Designing a minibinder against an HNH domain protein

Our target was an HNH domain-containing protein from Methylobacteriaceae, or possibly one domain of it. The site was a largely helical surface, rich in arginine and lysine, with exposed leucines among the charges.

Target sequence: MVKFRLPIPRNDGIQTAIRKIASGDHRVPTILGRRATPAARVVRAPEPERPKTAGRGYDNLWRKTSERHRRRHPFCVFCAQEGRQRLADAVDHKIPIDDGGDRLKAANLQSLCWHHHNGLKAAMQVYAREHGQIYLLPLWCDNPSERPKRLR

The starting binder, 80 residues long: MTPEELELFDEAQELITELIEKYSSKEEILKEFKKRFPPSMPKEEARIVAMGAYDLFEDTNDEEYKELKEYFKKRLEELQ

The two are predicted to dock like this:
Amino acid sequence: MVKFRLPIPRNDGIQTAIRKIASGDHRVPTILGRRATPAARVVRAPEPERPKTAGRGYDNLWRKTSERHRRRHPFCVFCAQEGRQRLADAVDHKIPIDDGGDRLKAANLQSLCWHHHNGLKAAMQVYAREHGQIYLLPLWCDNPSERPKRLR
Amino acid sequence: MTPEELELFDEAQELITELIEKYSSKEEILKEFKKRFPPSMPKEEARIVAMGAYDLFEDTNDEEYKELKEYFKKRLEELQ
């Protein structure tokens, strides 16, 4: 069984703890997910990613990139488009990595709350895949009036 | 840090992140970084830029980026 680096914690919390234990550079955390940490810990952890040639620094690149994005954009973009102010729970890829989206480019990132991340954004992704329109996801994210009528 | 300094910090970190994705050699990465952030820029701004770039590597020991980490650590020491 090949064990890859565990780049991103899941909401069950296991992945971050395993990474720290495997590296040997920190004490074993008492709980996965670390309930005492800031609300950013509620970020839905992406599926573990295949390693790239960049090795371990790739996980740090995402961590720093997402931390920077959250600091600059602390509110859910979709909530704001609907006239509400709500703190984001996650940094979301407008085009998912599995669909060829850039992992680290700011233009492919947005801050979303759980409700929109798991609701409207997920529905947009399904629609885009079904209609061969993945390339339009950034436009739809940034411009609600450009979304298919069902997803406005 | 002031909002303007934080913007410069973030710009430097974003640029080095993008360059690492685009180039495999330290030499090409630094060449492009220096085009945007020339070594001749004002010392106060150069320090913020070096801080932003170094922060990307501070808590990693990845061998692939060891030379970049050491470069920016040295820049910070020079800009004290």
């Amino acid at each position: 069984m090949v064990k890859f680096r565990l780049p991103i914690p899941r909401n069950d919390g296991i992945q971050t703890a395993i990474r720290k234990i495997a590296s040997g550079d920190h004490r074993v955390p008492t709980i996965l997910g670390r309930r005492a940490t800031p609300a950013a810990r509620v970020v839905r952890a992406p599926e573990p990613e295949r390693p790239k040639t960049a090795g371990r620094g790739y996980d740090n690149l995402w961590r720093k990139t997402s931390e920077r994005h959250r600091r600059r954009h602390p509110f859910c973009v979709f909530c704001a488009q609907e006239g509400r102010q709500r703190l984001a729970d996650a940094v979301d890829h407008k085009i998912p990595i599995d669909d060829g989206g850039d992992r680290l480019k700011a233009a492919n990132l947005q801050s979303l709350c759980w409700h929109h991340h798991n609701g409207l954004k997920a529905a947009m992704q399904v629609y885009a895949r079904e209609h061969g329109q993945i390339y339009l996801l950034p436009l739809w994210c940034d411009n609600p009036s450009e979304r298919p009528k069902r997803l406005r | 840090m002031t909002p303007e300094e934080l913007e410069l910090f973030d710009e430097a970190q974003e640029l080095i992140t993008e360059l690492i994705e685009k180039y495999s050699s330290k030499e090409e990465i630094l060449k492009e970084f220096k085009k945007r952030f020339p070594p001749s820029m004002p010392k106060e701004e150069a320090r913020i830029v070096a801080m932003g770039a170094y922060d990307l590597f501070e808590d990693t020991n990845d061998e692939e980026y060891k030379e970049l980490k050491e470069y920016f650590k040295k820049r910070l020491e020079e800009l004290q």

All structures and binding effects here were computed rather than measured.

At the outset, binder Asp10, Asp55 and Asp59 formed salt bridges with target Arg71, Lys64 and Arg63, respectively. Binder Leu56 rested against target Leu61, and the binder's first helix reached target Leu104.

Design 1. The way I saw it, E21F + F57Q + E64Q was a large predicted loss for binding. Of these binder residues, only Glu21 had held a steady contact, with target Leu104. No reliable pose emerged, so I could not single out one swap.

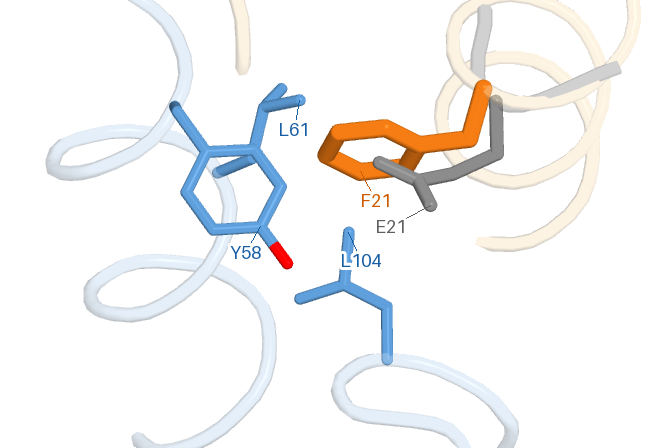
E21F near target Tyr58, Leu61 and Leu104, with the old side chain gray, the new one orange and target residues blue. Each close-up shows one of several predicted models, with close polar atoms joined by dashes; only those that persist from model to model count as bonds in the text.

Design 2. For E11R + R36Y, the predicted binding outlook was neutral. The pose changed, but neither binder position steadily touched the target before or after. The starting design stayed.

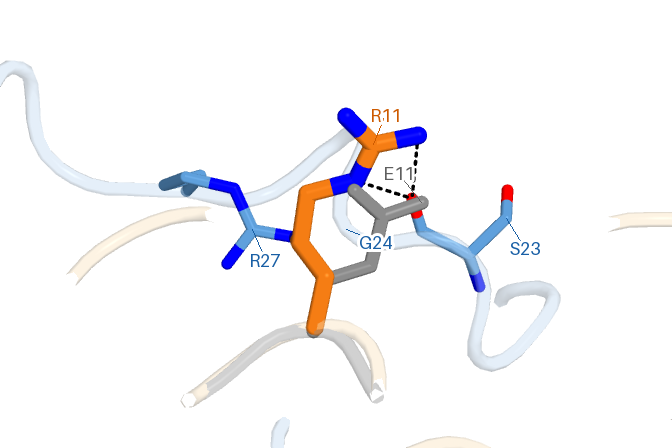
E11R with target Ser23, Gly24 and Arg27.

Design 3. Next came L6D + F57T + D59W. The computed verdict: a badly impaired binder, with no dependable pose. Tryptophan could not replace the salt bridge from the binder's loop residue Asp59 to target Arg63, which may have contributed.

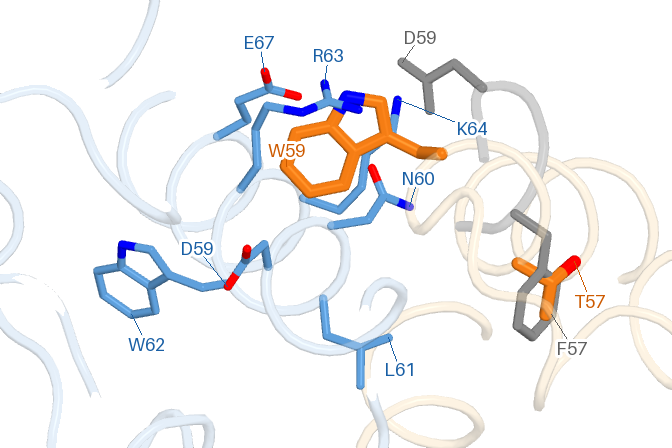
D59W + F57T near target Leu61, Arg63 and Lys64.

Design 4. Once L6E + L56M + F57Y was made, the binder was predicted to grip far more loosely than the best design so far. Binder Leu56, in helix 3, had nestled against target Leu61 and Lys64. Flexible methionine perhaps fitted less well, but there was no trustworthy pose to check.

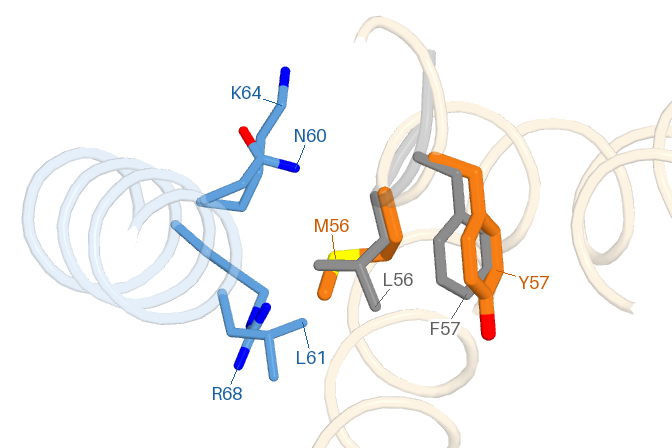
L56M + F57Y beside target Asn60, Leu61 and Lys64.

Design 5. With L6E + D59Q + D62Q, the binder was expected to bind much less tightly. Its Asp59 had paired with target Arg63, and its Asp62 had hydrogen-bonded to the backbone of target Gly57. Placement became uncertain, plausibly because two negative charges facing a positive surface were gone.

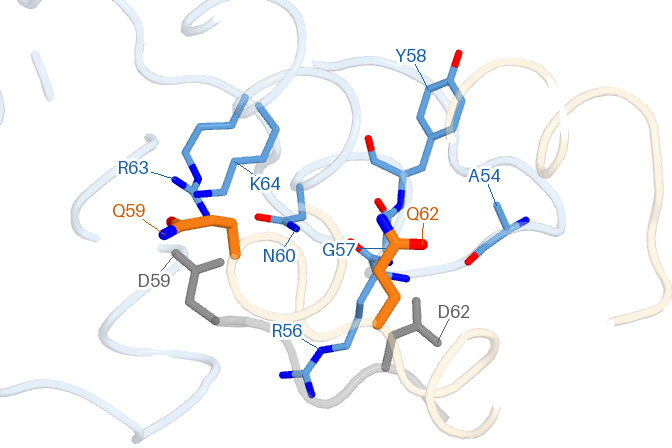
D59Q + D62Q near target Arg56, Gly57 and Arg63.

Design 6. I read E14K + E21S + D62L as a heavy predicted loss, and no pose stood out. On the binder, lysine brought positive charge near target Arg68, serine offered target Leu104 less surface, and leucine lacked Asp62's hydrogen-bonding side chain. Any of these could have mattered.

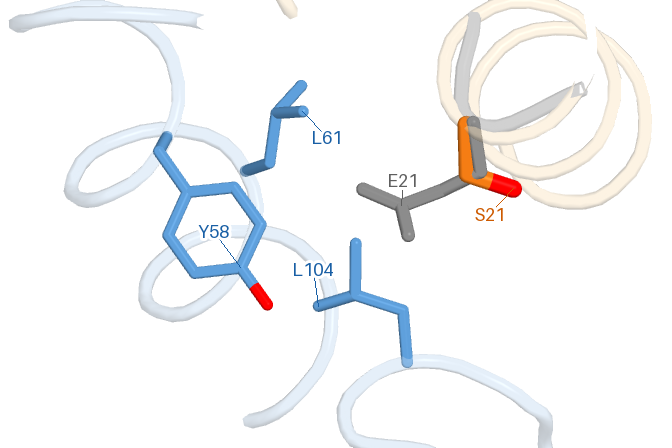
E21S with target Tyr58, Leu61 and Leu104.

Design 7. For E11R + R36Y + T60N, the predicted outlook was strongly positive. Binder Thr60 had only grazed target Asn60. The new asparagine lay against that residue and target Gly57, hydrogen-bonding to the glycine's backbone. As the pose shifted, binder Glu7 paired with target Arg72, and binder Glu21 hydrogen-bonded to target Tyr58. The other two swaps had been neutral together, so I credited T60N, whose amide probably reached further than threonine's hydroxyl. All three were carried forward.

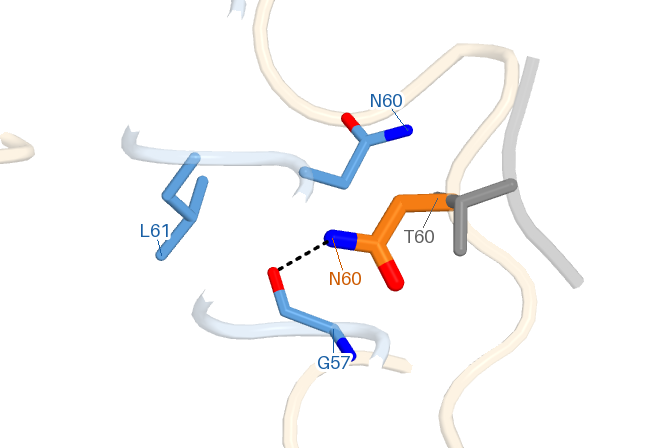
T60N beside target Gly57, Asn60 and Leu61.

Design 8. Then came E7Q + E21Y + E64P. The modelled verdict: an impaired binder. Binder position 7 lost its salt bridge to target Arg72. In a different pose, binder Tyr21 lay against target Glu49, Arg50, Pro51 and Tyr58, but those contacts apparently did not compensate.

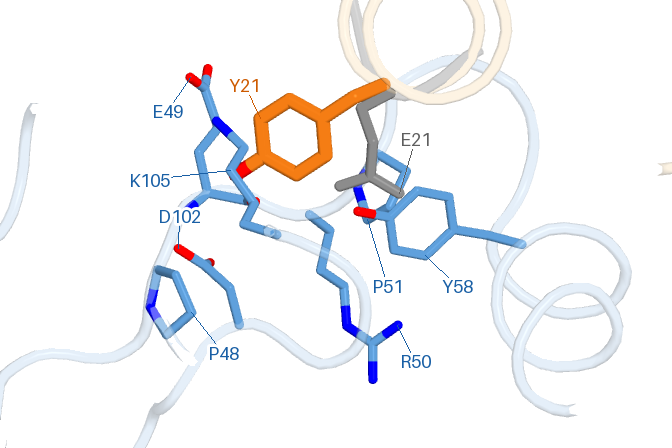
E21Y with target Glu49, Arg50, Pro51 and Tyr58.

Design 9. Once D55E + D59E + E64S was made, the predicted grip was far looser, without a credible pose. Binder Asp55 and Asp59 had bridged to target Lys64 and Arg63. Glutamate kept the charge but added a carbon, so reach may have mattered, although Ser64 could also have contributed.

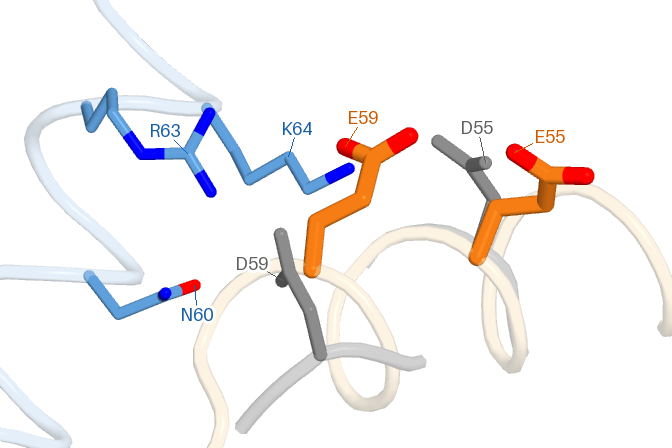
D59E + D55E near target Asn60, Arg63 and Lys64.

Design 10. With L6Y + L56G + E64S, binding was expected to be much weaker. Binder Leu6 had leaned on target Arg71, and binder Leu56 on target Leu61 and Lys64. Glycine removed a nonpolar side chain and may have loosened helix 3, though the variant could not be placed reliably.

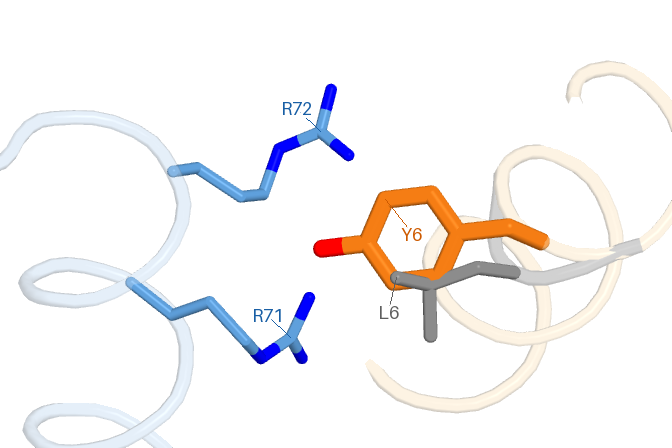
L6Y beside target Arg71 and Arg72.

Design 11. To my eye, D10L + E21T + F57I was a large modelled loss, and its pose was unresolved. Binder Asp10 had bridged to both target Arg71 and Arg72, which leucine could not do. The other swaps put contacts with target Tyr58 and Leu61 at risk.

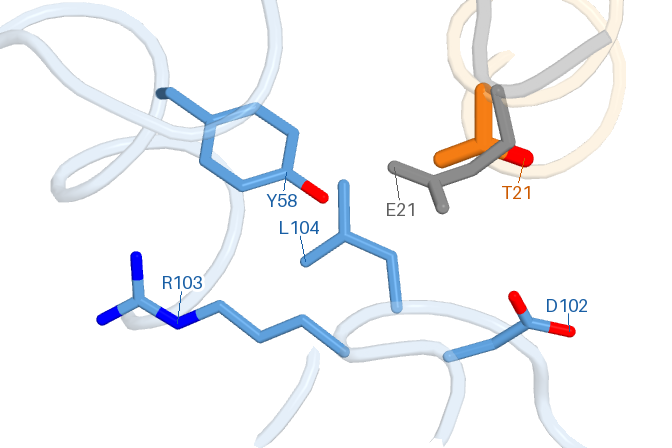
E21T near target Tyr58, Asp102 and Leu104.

Design 12. For I20M + E21V + Y65D, the computed outlook was negative. Binder Met20 still touched target Leu61, but binder Val21 lost target Tyr58. Binder position 65 traded packing against target Gly57 and Leu61 for a salt bridge to Arg56, while binder Asn60 lost its hydrogen bond. The new charge pair seemingly did not cover the cost.

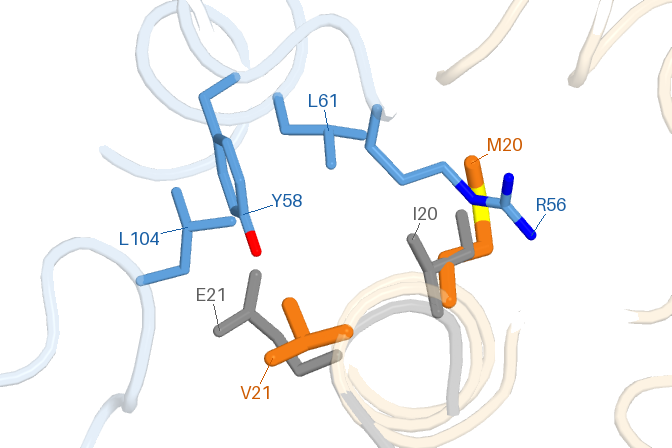
E21V + I20M with target Tyr58, Leu61 and Leu104.

Design 13. The next entry was D10E + Y23E. The predicted verdict: severely impaired. Binder Glu10 kept the bridge to target Arg72 but lost Arg71, and binder position 23 lost a backbone hydrogen bond to target Lys52. The shorter aspartate may have suited the arginine pair better, but neither swap was tested alone.

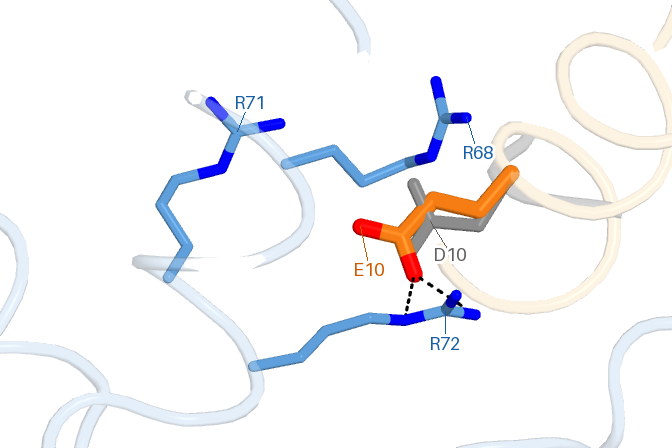
D10E beside target Arg68, Arg71 and Arg72.

Design 14. After E7A + E14Q + Y23M, the modelled grip was much looser, and no convincing pose remained. Binder Glu7 and Glu14 had formed salt bridges with target Arg72 and Arg68. Neutralizing both probably reduced helix 1's attraction to those arginines.

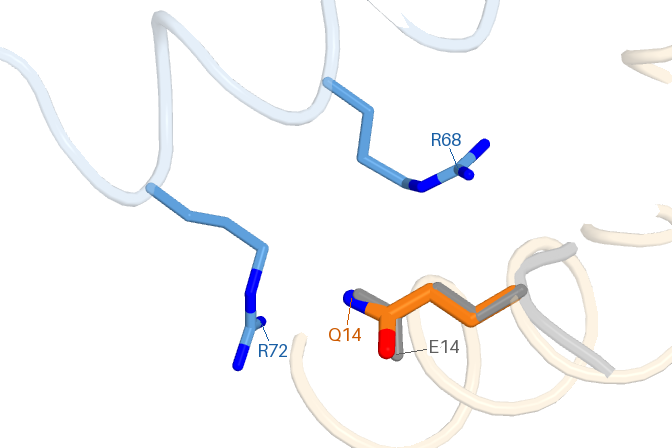
E14Q near target Arg68 and Arg72.

Design 15. With Q13E + N60L, the binder was expected to hold far less tightly, and its placement was unclear. Binder Gln13 had hydrogen-bonded to target Arg68, and binder Asn60 to the backbone of target Gly57. Leucine's side chain could not make that second bond, a plausible cause, although Glu13 may have shared the blame.

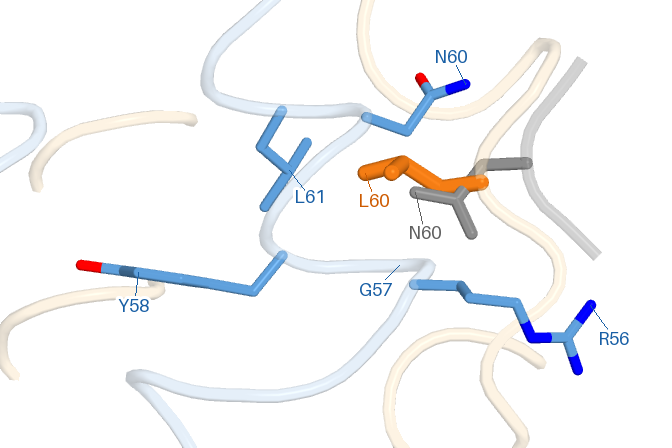
N60L with target Gly57, Tyr58 and Asn60.

Design 16. As I saw it, L19I + K22E + F37Y was a predicted gain. Binder Lys22 had lacked a steady partner, whereas glutamate formed a salt bridge with target Lys105. The other two positions made no steady contact before or after. Charge reversal was the simplest explanation, but the pose also shifted, engaging binder Glu18 with target Lys105 and Ala106 and breaking binder Glu14's bridge. All three swaps were kept.

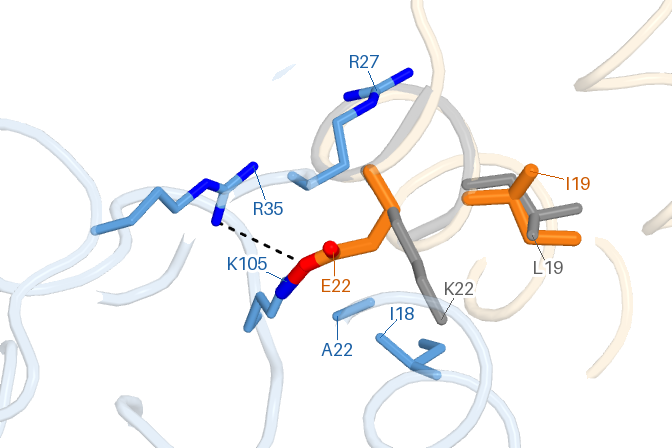
K22E + L19I with target Arg27, Arg35 and Lys105.

Design 17. For Y23I + Y36R, the modelled outlook was positive. The binder's tyrosines had touched target Ile21 and Ala17, outside the main site, while their replacements had no steady partners. Binder Leu6 and Ile20 regained contacts with target Arg71 and Leu61, so shedding the outlying contacts perhaps let helix 1 settle. Both swaps were kept, restoring the original Arg36.

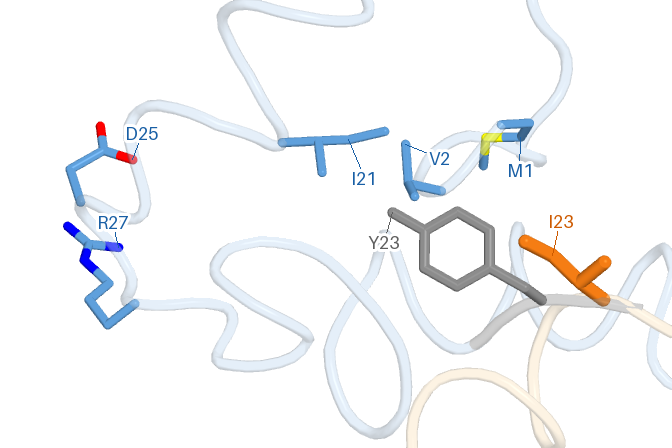
Y23I near target Ile21, Asp25 and Arg27.

Design 18. Then there was E18L + E22K + E32Q. The computed verdict: greatly impaired. Returning binder position 22 to lysine removed the bridge to target Lys105, and in the altered pose none of the three held a steady contact. That supported an acid at 22 without isolating its effect.

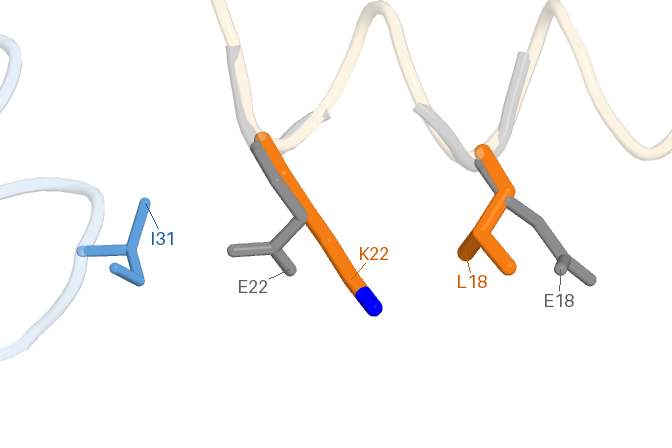
E22K + E18L with target Ile31.

Design 19. Once E14R + L56K + N60D was made, the predicted grip was far looser than that of the best design so far, with no reliable pose. Two positive charges replaced binder residues that had touched target Arg68 and Lys64, probably inviting repulsion. Aspartate at binder position 60 also lacked asparagine's hydrogen-bond donor.

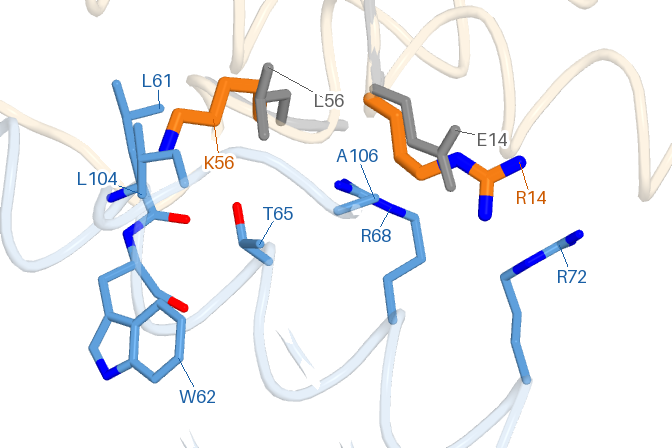
E14R + L56K near target Leu61, Arg68 and Arg72.

The best overall was design 17, predicted to bind far better than the start. It carried E11R + L19I + K22E + Y23I + F37Y + T60N.

Its sequence: MTPEELELFDRAQELITEIIEEISSKEEILKEFKKRYPPSMPKEEARIVAMGAYDLFEDNNDEEYKELKEYFKKRLEELQ

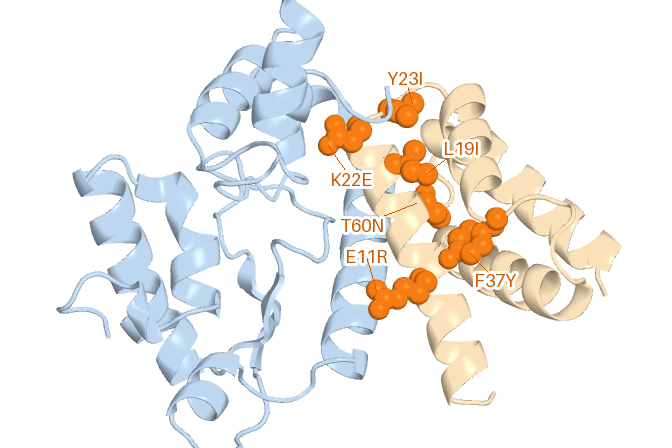
The whole final complex, with the target pale blue, the binder pale orange and side chains that differ from the start as orange spheres.

So what did this target want? The predictions favored binder acids facing its positive charges: Glu7 at target Arg72, Asp10 at Arg71 and Arg72, Glu22 at Lys105, Asp55 at Lys64, and Asp59 at Arg63 and Lys64. The best-supported single choice was asparagine at binder position 60, bonding to the backbone of target Gly57. Binder Gln13, Glu21 and Asp62 supplied further hydrogen bonds, while the nonpolar surfaces of binder Ile20, Leu56, Phe57 and Tyr65 gathered around target Leu61.

The predictions disfavored designs that neutralized those acids, lengthened the bridging aspartates, put positive charge opposite the target's own, or disturbed the cluster around Leu61. Because those swaps came in groups, these warnings were firmer for the combinations than for any single residue.